# Design review: a minibinder for an Arm DNA-binding domain

The target was an Arm DNA-binding domain-containing protein from Bacteroidota, possibly a single domain of the full protein.

Target sequence: MKTQNCTFGVIFYLKKQKTTAEGKAPIYARVTADGKCTEISVKRSVAVSGWDAKKGLAKGSCEETAGLNRFLARFKAKIIAPTKNWYCREVR

The site combined a strand region, rich in polar and charged side chains, with a helical surface bearing aromatic, aliphatic and basic ones.

Starting minibinder, 85 residues long: ESEEEAEIRAILAIAAIAILALNPRIISIEIDVEPVPGGPRITVRATAPDETGEGSANVPGEPPSPRTRRRLRRALRRLLRRLLQ

Predicted starting complex, target first:
Amino acid sequence: MKTQNCTFGVIFYLKKQKTTAEGKAPIYARVTADGKCTEISVKRSVAVSGWDAKKGLAKGSCEETAGLNRFLARFKAKIIAPTKNWYCREVR
Amino acid sequence: ESEEEAEIRAILAIAAIAILALNPRIISIEIDVEPVPGGPRITVRATAPDETGEGSANVPGEPPSPRTRRRLRRALRRLLRRLLQ
């Protein structure tokens, strides 16, 4: 489903089917462009109980959680920054 | 290193999105990056809606020309090569 020209979405989610016995699940990034998507592991894991699925980030404000959320924000920026300029100028 | 690996994964996601945008037959791409001796091993699985091999393009909006698609693929390959080295 297309919503708007030059739309990029990056969300983070847990692949709960890969949850370990310790209750941790790997974090994946889903990059969506014009209704198509790609998925890739960010090679980080977090406890399922400590994940905010609505916001796509880890819950809490401790140092470990803040560091993870900063990493996720950087990962998202690495995708969006070079892609948005290129995609909006060349593909549209 | 961890930051370098994250950069590579981000670049691969960008490449996958560009491939999806340029190839209407591909619906999704899954990428696995596995660190192995000699460098990261990258596995890419592309999913297409049909195996007929000859799909009618019913592309909403303006499809890119074949020349434009080839140019974009080259530019993306150059970007990937630069960032992966």

Every structure and binding effect described here was predicted by computation rather than measured. A script chose the replacements, and each candidate was built on and compared with the current lead, the best design up to that point. The starting design could not be placed on the target with confidence.

## 1. E7G + I14K + I29N

The binder's Glu7 and Ile14 lay in its first helix and Ile29 in its first strand, none with assignable contacts. The candidate was inferior to the starting design by the score. Its placement remained uncertain, so contacts offered no explanation, though making two hydrophobic residues polar and putting glycine in a helix may have weakened the fold.

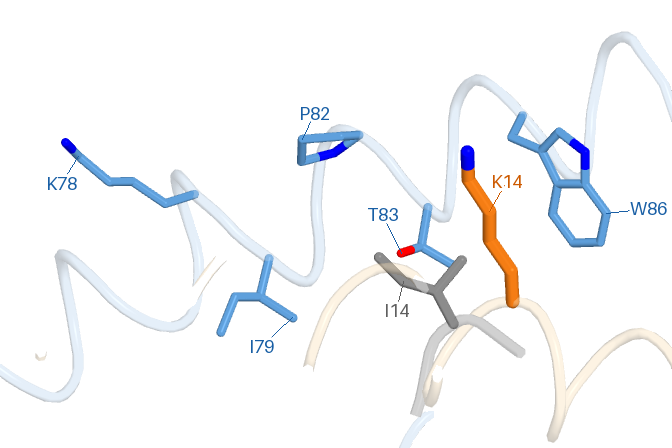
I14K, with the old side chain in gray, the new one in orange, and target residues including Ile79, Pro82 and Trp86 in blue. In every panel, a dashed line is a polar contact in that particular model; the discussion ignores those that don't recur across predictions.

## 2. E7K + I17D + L72M

These replacements changed binder Glu7 and Ile17 in the first helix and Leu72 in the second, again without known partners. Together they were predicted to impair binding. No reliable arrangement emerged. A charge at the formerly hydrophobic position 17 was one possible cause, but it was not tested alone.

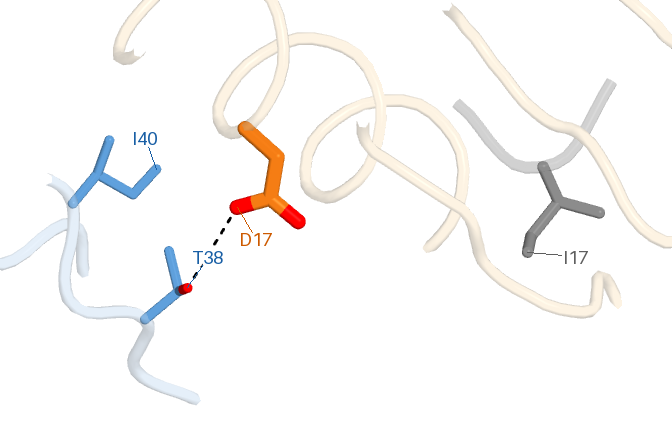
I17D beside target Thr38 and Ile40, with the old binder laid onto the new pose.

## 3. P40T

Binder Pro40, in the second strand, had no defined contacts before it became threonine. This single replacement was predicted to improve binding greatly, and the candidate became the current lead.

The binder now had a credible position, with its first helix against the target and its first strand paired with the backbone of target Cys37 and Glu39. Thr40 itself made no lasting contact, so the benefit was probably indirect. Proline lacks the backbone amide hydrogen used in strand pairing, whereas threonine suits sheets and may have helped organize the binding face.

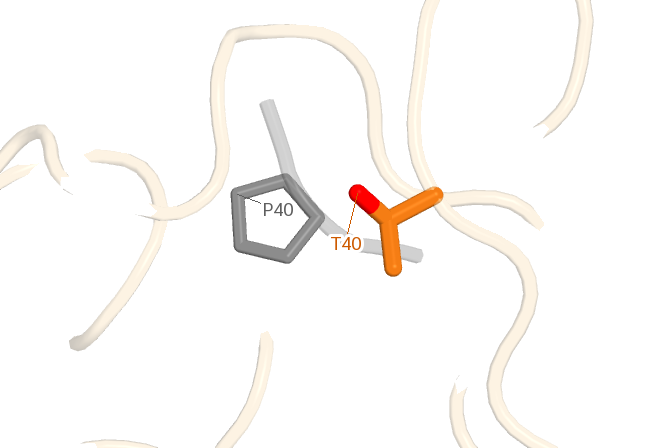
P40T, with no target residue near enough to be drawn.

## 4. L12T + E30D + I31V

Leu12, in the binder's first helix, grazed target Ile40. In the first strand, Glu30 formed a salt bridge with target Lys15 while lying near the like-charged Glu39, and Ile31 paired with the backbone of target Glu39 and rested on Ile40. The candidate was far inferior by the score and lost its defined placement. All three side chains had become shorter, which may have loosened packing and charge pairing together.

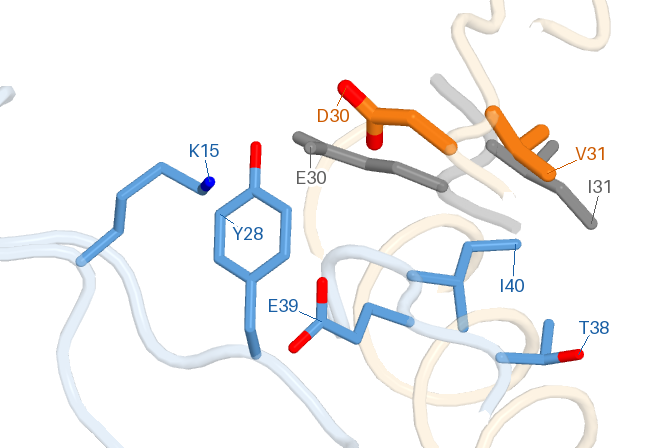
I31V + E30D laid onto the earlier design's pose, near target Lys15, Glu39 and Ile40.

## 5. L12F + P24I

Binder Leu12 made only glancing contact with target Ile40, as did the loop residue Pro24 with target Lys36. Replacing both was predicted to destabilize the complex severely. The binder could no longer be positioned reliably, a loss those light contacts did not explain. Crowding by phenylalanine or a loosened loop may have disturbed its own structure.

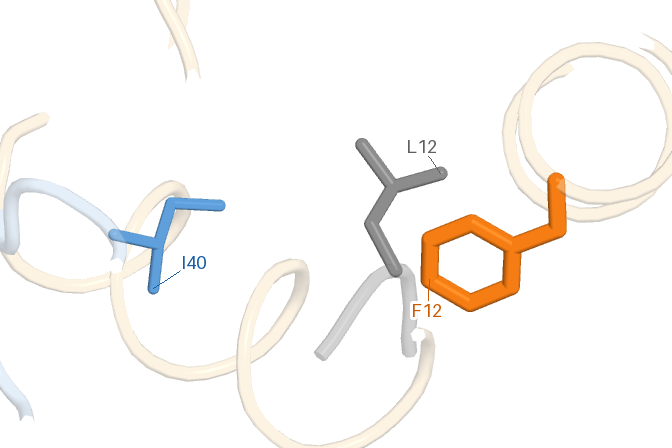
L12F superimposed on the earlier design's pose, beside target Ile40.

## 6. N23D + S28N + E30D

The binder's loop residue Asn23 made a backbone hydrogen bond to target Lys36. Along its strand, Ser28 lay against target Cys37, and Glu30 paired with target Lys15. A large impairment of binding was predicted, with no dependable placement. Aspartate at position 30 had now appeared in two such candidates, but both carried other replacements, so its shorter reach was only a suspect.

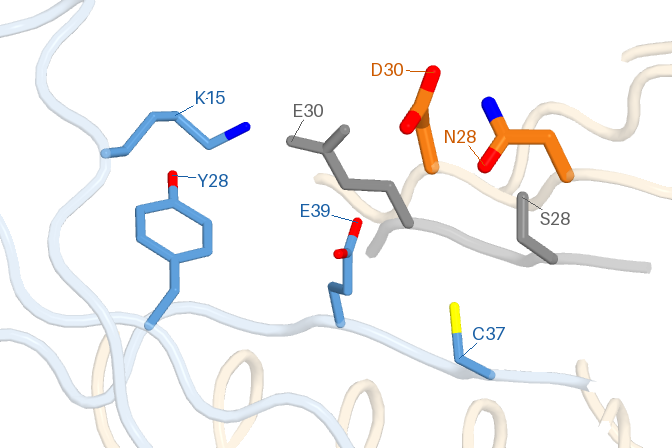
E30D + S28N laid onto the earlier design's pose, with target Lys15, Tyr28, Cys37 and Glu39.

## 7. R9L + A16L + I17Q + N23Y

From the binder's first helix, Arg9 lay against target Ile40, Lys43 and Phe75 and hydrogen-bonded to the Ser41 backbone, close to the like-charged Arg44. Binder Ala16 touched target Thr38, while Ile17 covered target Val31, Ala33, Thr38 and Tyr87. Binder Asn23 supplied the backbone bond to Lys36.

By the score, this candidate was far inferior, and its position became uncertain. Removing arginine's hydrogen bond, enlarging a small contact residue and placing an amide on a largely nonpolar patch could each have contributed.

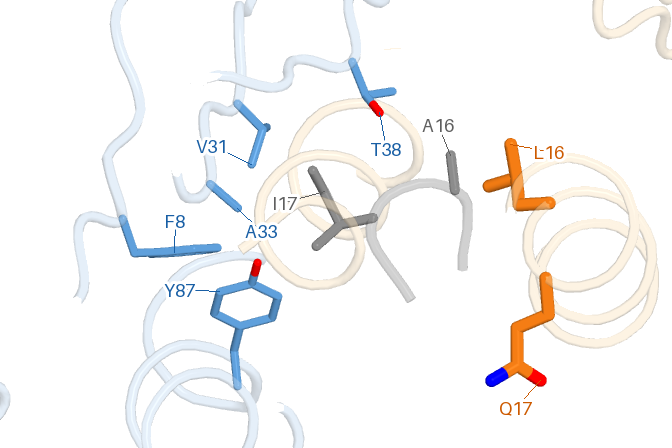
I17Q + A16L superimposed on the earlier design's pose, near target Val31, Ala33, Thr38 and Tyr87.

## 8. A16F + S28M

Binder Ala16 and Ser28 sat against neighboring residues of the target strand, Thr38 and Cys37 respectively. Enlarging both was predicted to destabilize the complex greatly. No trustworthy contacts remained to inspect. A phenyl ring may not have fitted where alanine's methyl group met Thr38, although an effect of methionine could not be excluded.

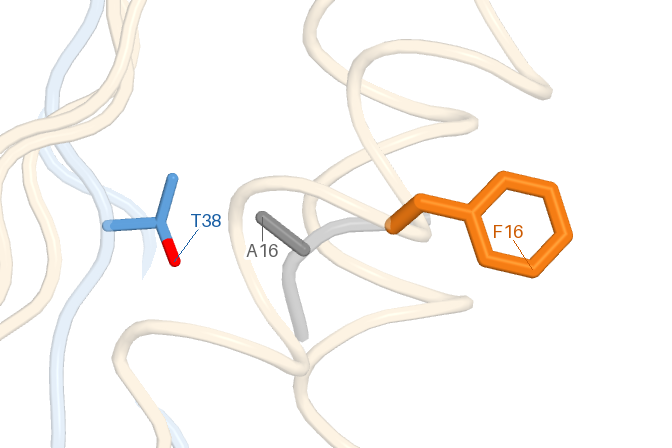
A16F laid onto the earlier design's pose, beside target Thr38.

## 9. A16G

This replacement removed only the methyl group of binder Ala16, the residue resting on target Thr38. It was predicted to impair binding severely, and the binder again had no settled position. Glycine probably cost both local packing and helix stability. Together with the less clear-cut leucine and phenylalanine candidates, this suggested a close fit around alanine.

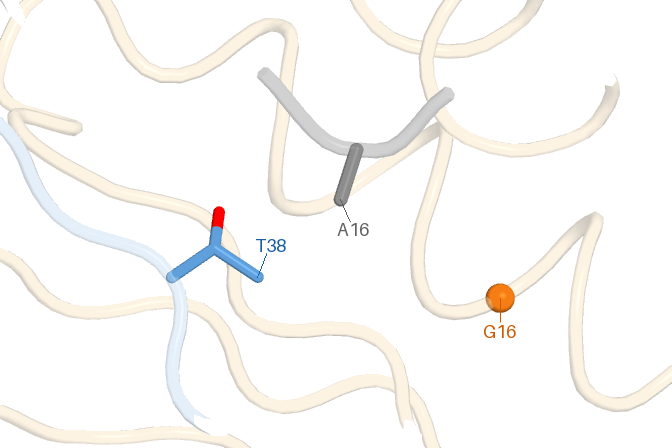
A16G superimposed on the earlier design's pose, next to target Thr38.

## 10. E1S + A6M + P35I

The binder's terminal Glu1 brushed target Lys43 and Arg44, and Ala6 in its first helix touched target Phe71 and Phe75. Pro35, in its first strand, had no persistent partner. The combination was inferior by the score.

Met6 kept both aromatic contacts and reached target Arg74 and Lys78, and binder Glu7 also settled against Lys78. Binder Asp32, however, lost a hydrogen bond to target Tyr28. That loss, or a cost from the other replacements, may have outweighed the broader packing.

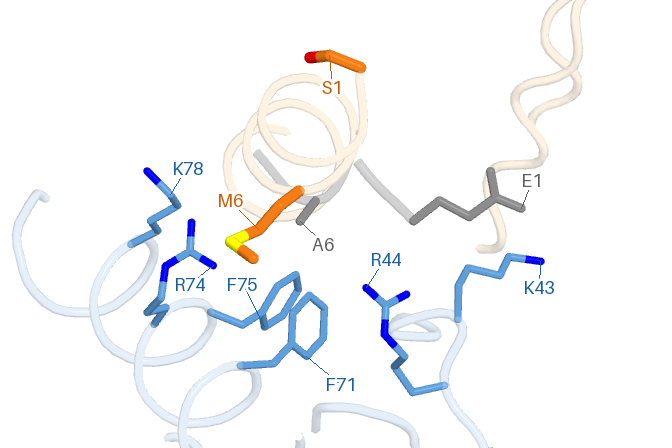
A6M + E1S with target Lys43, Arg44, Phe71, Arg74, Phe75 and Lys78.

## 11. A6M + I27R + I31L

Binder Ala6, against target Phe71 and Phe75, was changed this time with two first-strand residues. Ile27 paired with the backbone of target Cys37, and Ile31 paired with that of Glu39 while touching target Ile40. The set was predicted to stabilize the complex, and all three replacements entered the current lead.

Arg27 and Leu31 preserved those contacts, as side-chain changes often can when pairing runs through the backbone. Met6 again spanned target Phe71, Arg74, Phe75 and Lys78, and binder Glu7 met Lys78. Binder Asp32 again lost target Tyr28, but now gained a salt bridge with target Lys43. That pairing may have helped distinguish this candidate from the previous one, though no replacement could be credited alone.

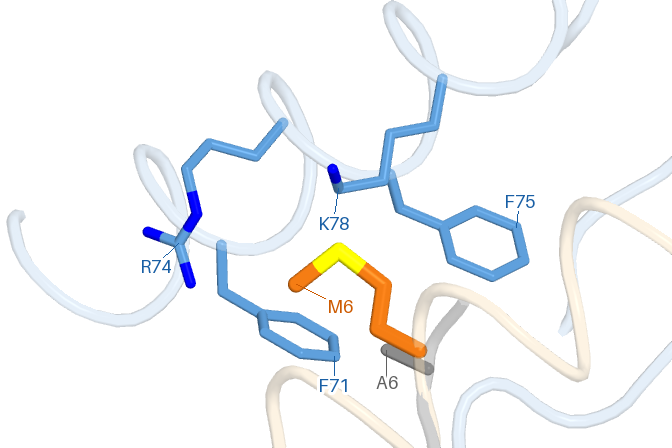
A6M among target Phe71, Arg74, Phe75 and Lys78.

## 12. I29V

In the binder's first strand, Ile29 made backbone hydrogen bonds with target Cys37 and Glu39 and leaned on Thr38. Predicted binding was essentially unchanged with valine, so isoleucine stayed.

Val29 kept the same contacts, probably because both side chains are β-branched and suit a strand. Elsewhere, binder Ile17 reached target Lys36, binder Glu30 gained packing and a hydrogen bond with target Tyr28, and binder Leu20 left target Cys37, with no net benefit.

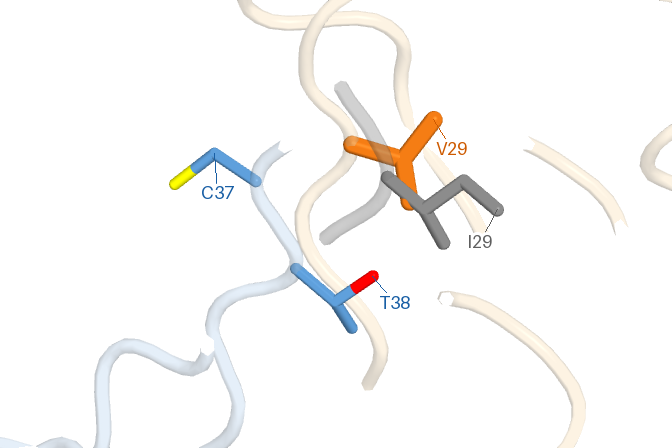
I29V beside target Cys37 and Thr38.

## 13. I17M + P64S

Binder Ile17 occupied the patch formed by target Val31, Ala33, Thr38 and Tyr87, whereas the loop residue Pro64 had no regular contact. This candidate was superior by the score and became the current lead.

Met17 kept target Val31, Ala33 and Thr38, gave up Tyr87, and added Thr32 and Cys37. A flexible, unbranched hydrophobic chain may have followed the strand surface more closely. Ser64 did not engage the target, but an indirect contribution remained possible.

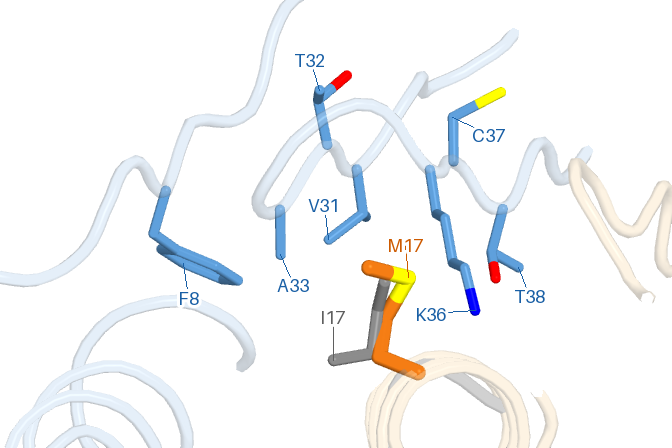
I17M with target residues including Val31, Thr32, Ala33, Cys37 and Thr38.

## 14. E7N

Glu7, in the binder's first helix, only skimmed target Lys78 in the current lead. Replacing it left the predicted stability of the complex about the same, and glutamate was retained. Asn7 lay against Lys78 and hydrogen-bonded to it, perhaps merely compensating for the loss of charge attraction.

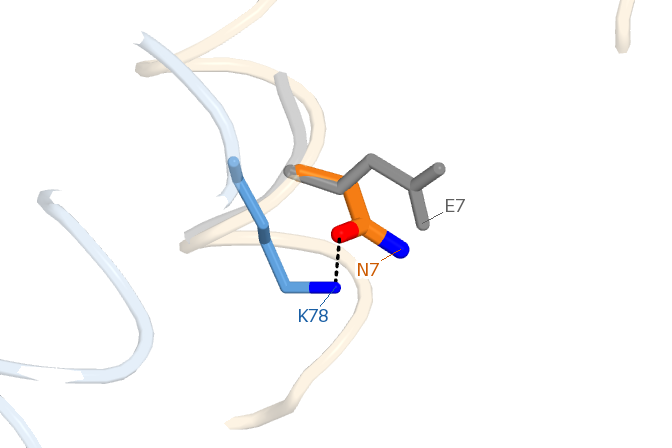
E7N next to target Lys78.

## 15. S2P + I11M

Neither Ser2 nor Ile11, both in the binder's first helix, held a consistent target contact. The candidate was roughly level with the current lead by the score and was not carried forward. Pro2 just reached target Arg44 and Met11 found no partner, suggesting that the interface had changed little.

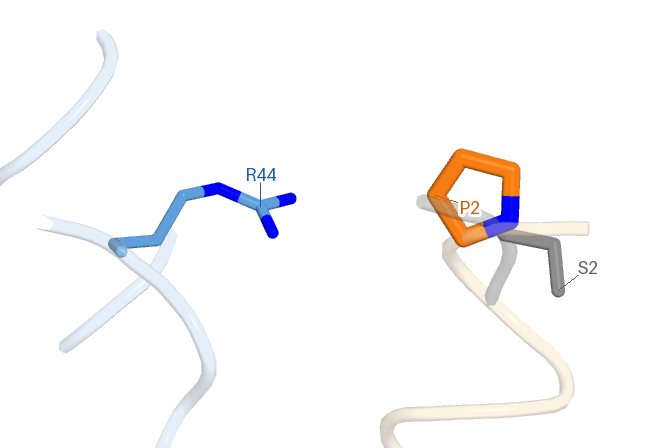
S2P near target Arg44.

## 16. E1W + M6L + E30K + L31Y

Binder Glu1 had no stable partner, while Met6 covered target Phe71, Arg74, Phe75 and Lys78. Binder Glu30 formed its salt bridge with target Lys15, and Leu31 contacted the target's Glu39 backbone and Ile40. These replacements were predicted to impair binding greatly.

Trp1 stayed unengaged, and Leu6 and Tyr31 kept their predecessors' partners. Lys30 touched target Glu39 but brought a positive charge close to Lys15. In the binder's helix, Arg9 gained a hydrogen bond to the target's Ser41 backbone, and Ala13 took over from Ile14 against target Ile79. Binder Met17 lost target Cys37, and Ile29 lost Thr38. Charge repulsion and the bulk of tyrosine were plausible causes that could not be separated.

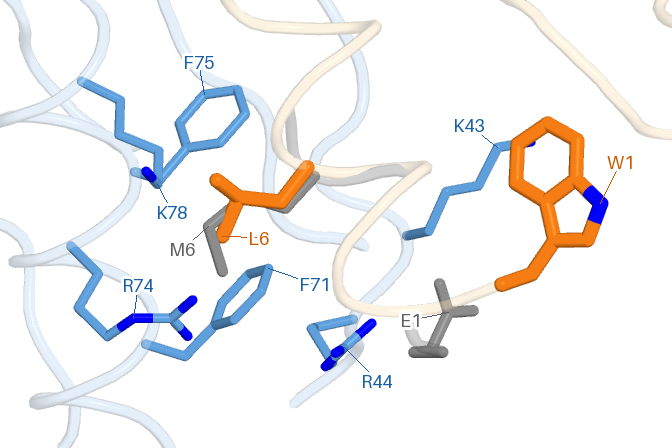
M6L + E1W with target Lys43, Arg44, Phe71, Arg74, Phe75 and Lys78.

## 17. P24Q + L31W

Binder Pro24 lightly touched target Lys36, and Leu31 paired with target Glu39 while resting on Ile40. A large destabilization of the complex was predicted, leaving no reliable placement. As with tyrosine, an aromatic ring at position 31 may have crowded the paired strands. However, both candidates that replaced Pro24 had lost their placement, so the loop was also a suspect.

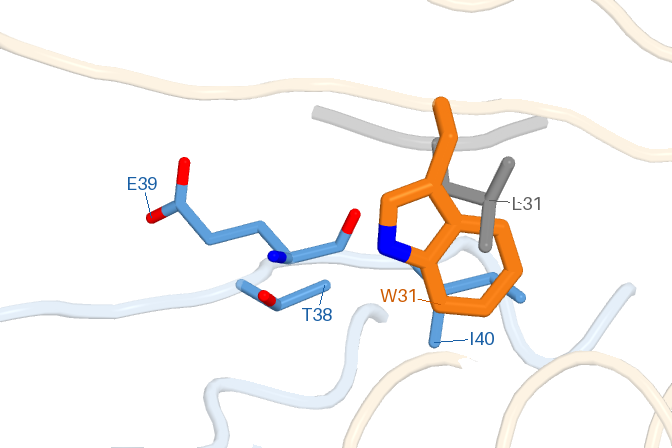
L31W laid onto the earlier design's pose, beside target Thr38, Glu39 and Ile40.

## 18. E1S + S28K + E62P + L80V

Of these binder residues, only Ser28 had a sustained contact, with target Cys37. Glu1 and Glu62 lay in loop regions and Leu80 in the second helix. The combination was predicted to improve binding, and all four replacements were kept.

Lys28 retained Cys37 and extended along target Glu39, forming a salt bridge, while the other new residues stayed unengaged. Binder Met17 lost target Cys37, Ile29 lost Thr38, and Glu30 lost its bridge to Lys15, which was evidently dispensable here. The new charge pair was the most direct explanation, though S28K was never isolated.

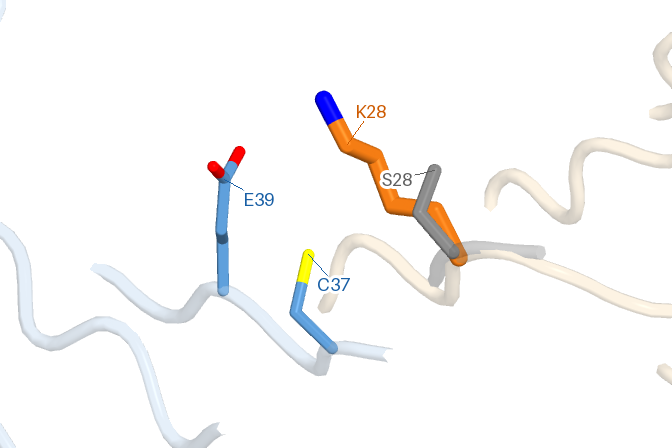
S28K beside target Cys37 and Glu39.

## The resulting design

Candidate 18 was the best overall, far superior to the start by the score and with a confidently predicted interface. It carried E1S + A6M + I17M + I27R + S28K + I31L + P40T + E62P + P64S + L80V.

Final sequence: SSEEEMEIRAILAIAAMAILALNPRIRKIELDVEPVPGGTRITVRATAPDETGEGSANVPGPPSSPRTRRRLRRALRRLVRRLLQ

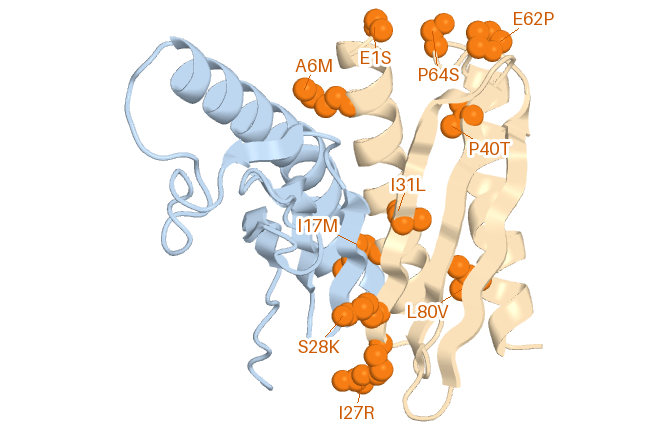
The whole final complex, with the target in pale blue, the binder in pale orange and side chains that differ from the start as orange spheres.

## What the predictions favored

The predictions favored a binder that paired one strand with the target and laid a helix alongside. Binder positions 27, 29 and 31 supplied backbone hydrogen bonds to target Cys37 and Glu39. Isoleucine or valine suited position 29, and isoleucine or leucine suited position 31, while lysine at 28 complemented target Glu39. Threonine in place of binder Pro40, without touching the target, gave the only large gain traced to one replacement.

On the helix, the favored design put methionine at 6 against target Phe71 and Phe75, alanine at 16 against Thr38, and methionine at 17 against Val31 and Ala33. Both methionines arrived with other replacements. Binder Ile14, Ala18 and Ala21 together covered target Ile79, Pro82, Trp86 and Tyr87, and binder Arg9 lay across target Ile40, Lys43 and Phe75. Binder Leu20 and Asn23 made backbone bonds to target Lys36. The binder's acidic Glu3, Glu7 and Asp32 met the target's basic Arg74, Lys78 and Lys43, although asparagine served about as well at 7.

The clearest things to avoid were proline at binder position 40 and glycine at 16. Evidence from combined replacements also argued, less firmly, against bulky residues at 16, polar ones at 17, aromatics at 31, aspartate or lysine at 30, and changes to the binder's Leu12, Asn23 or Pro24.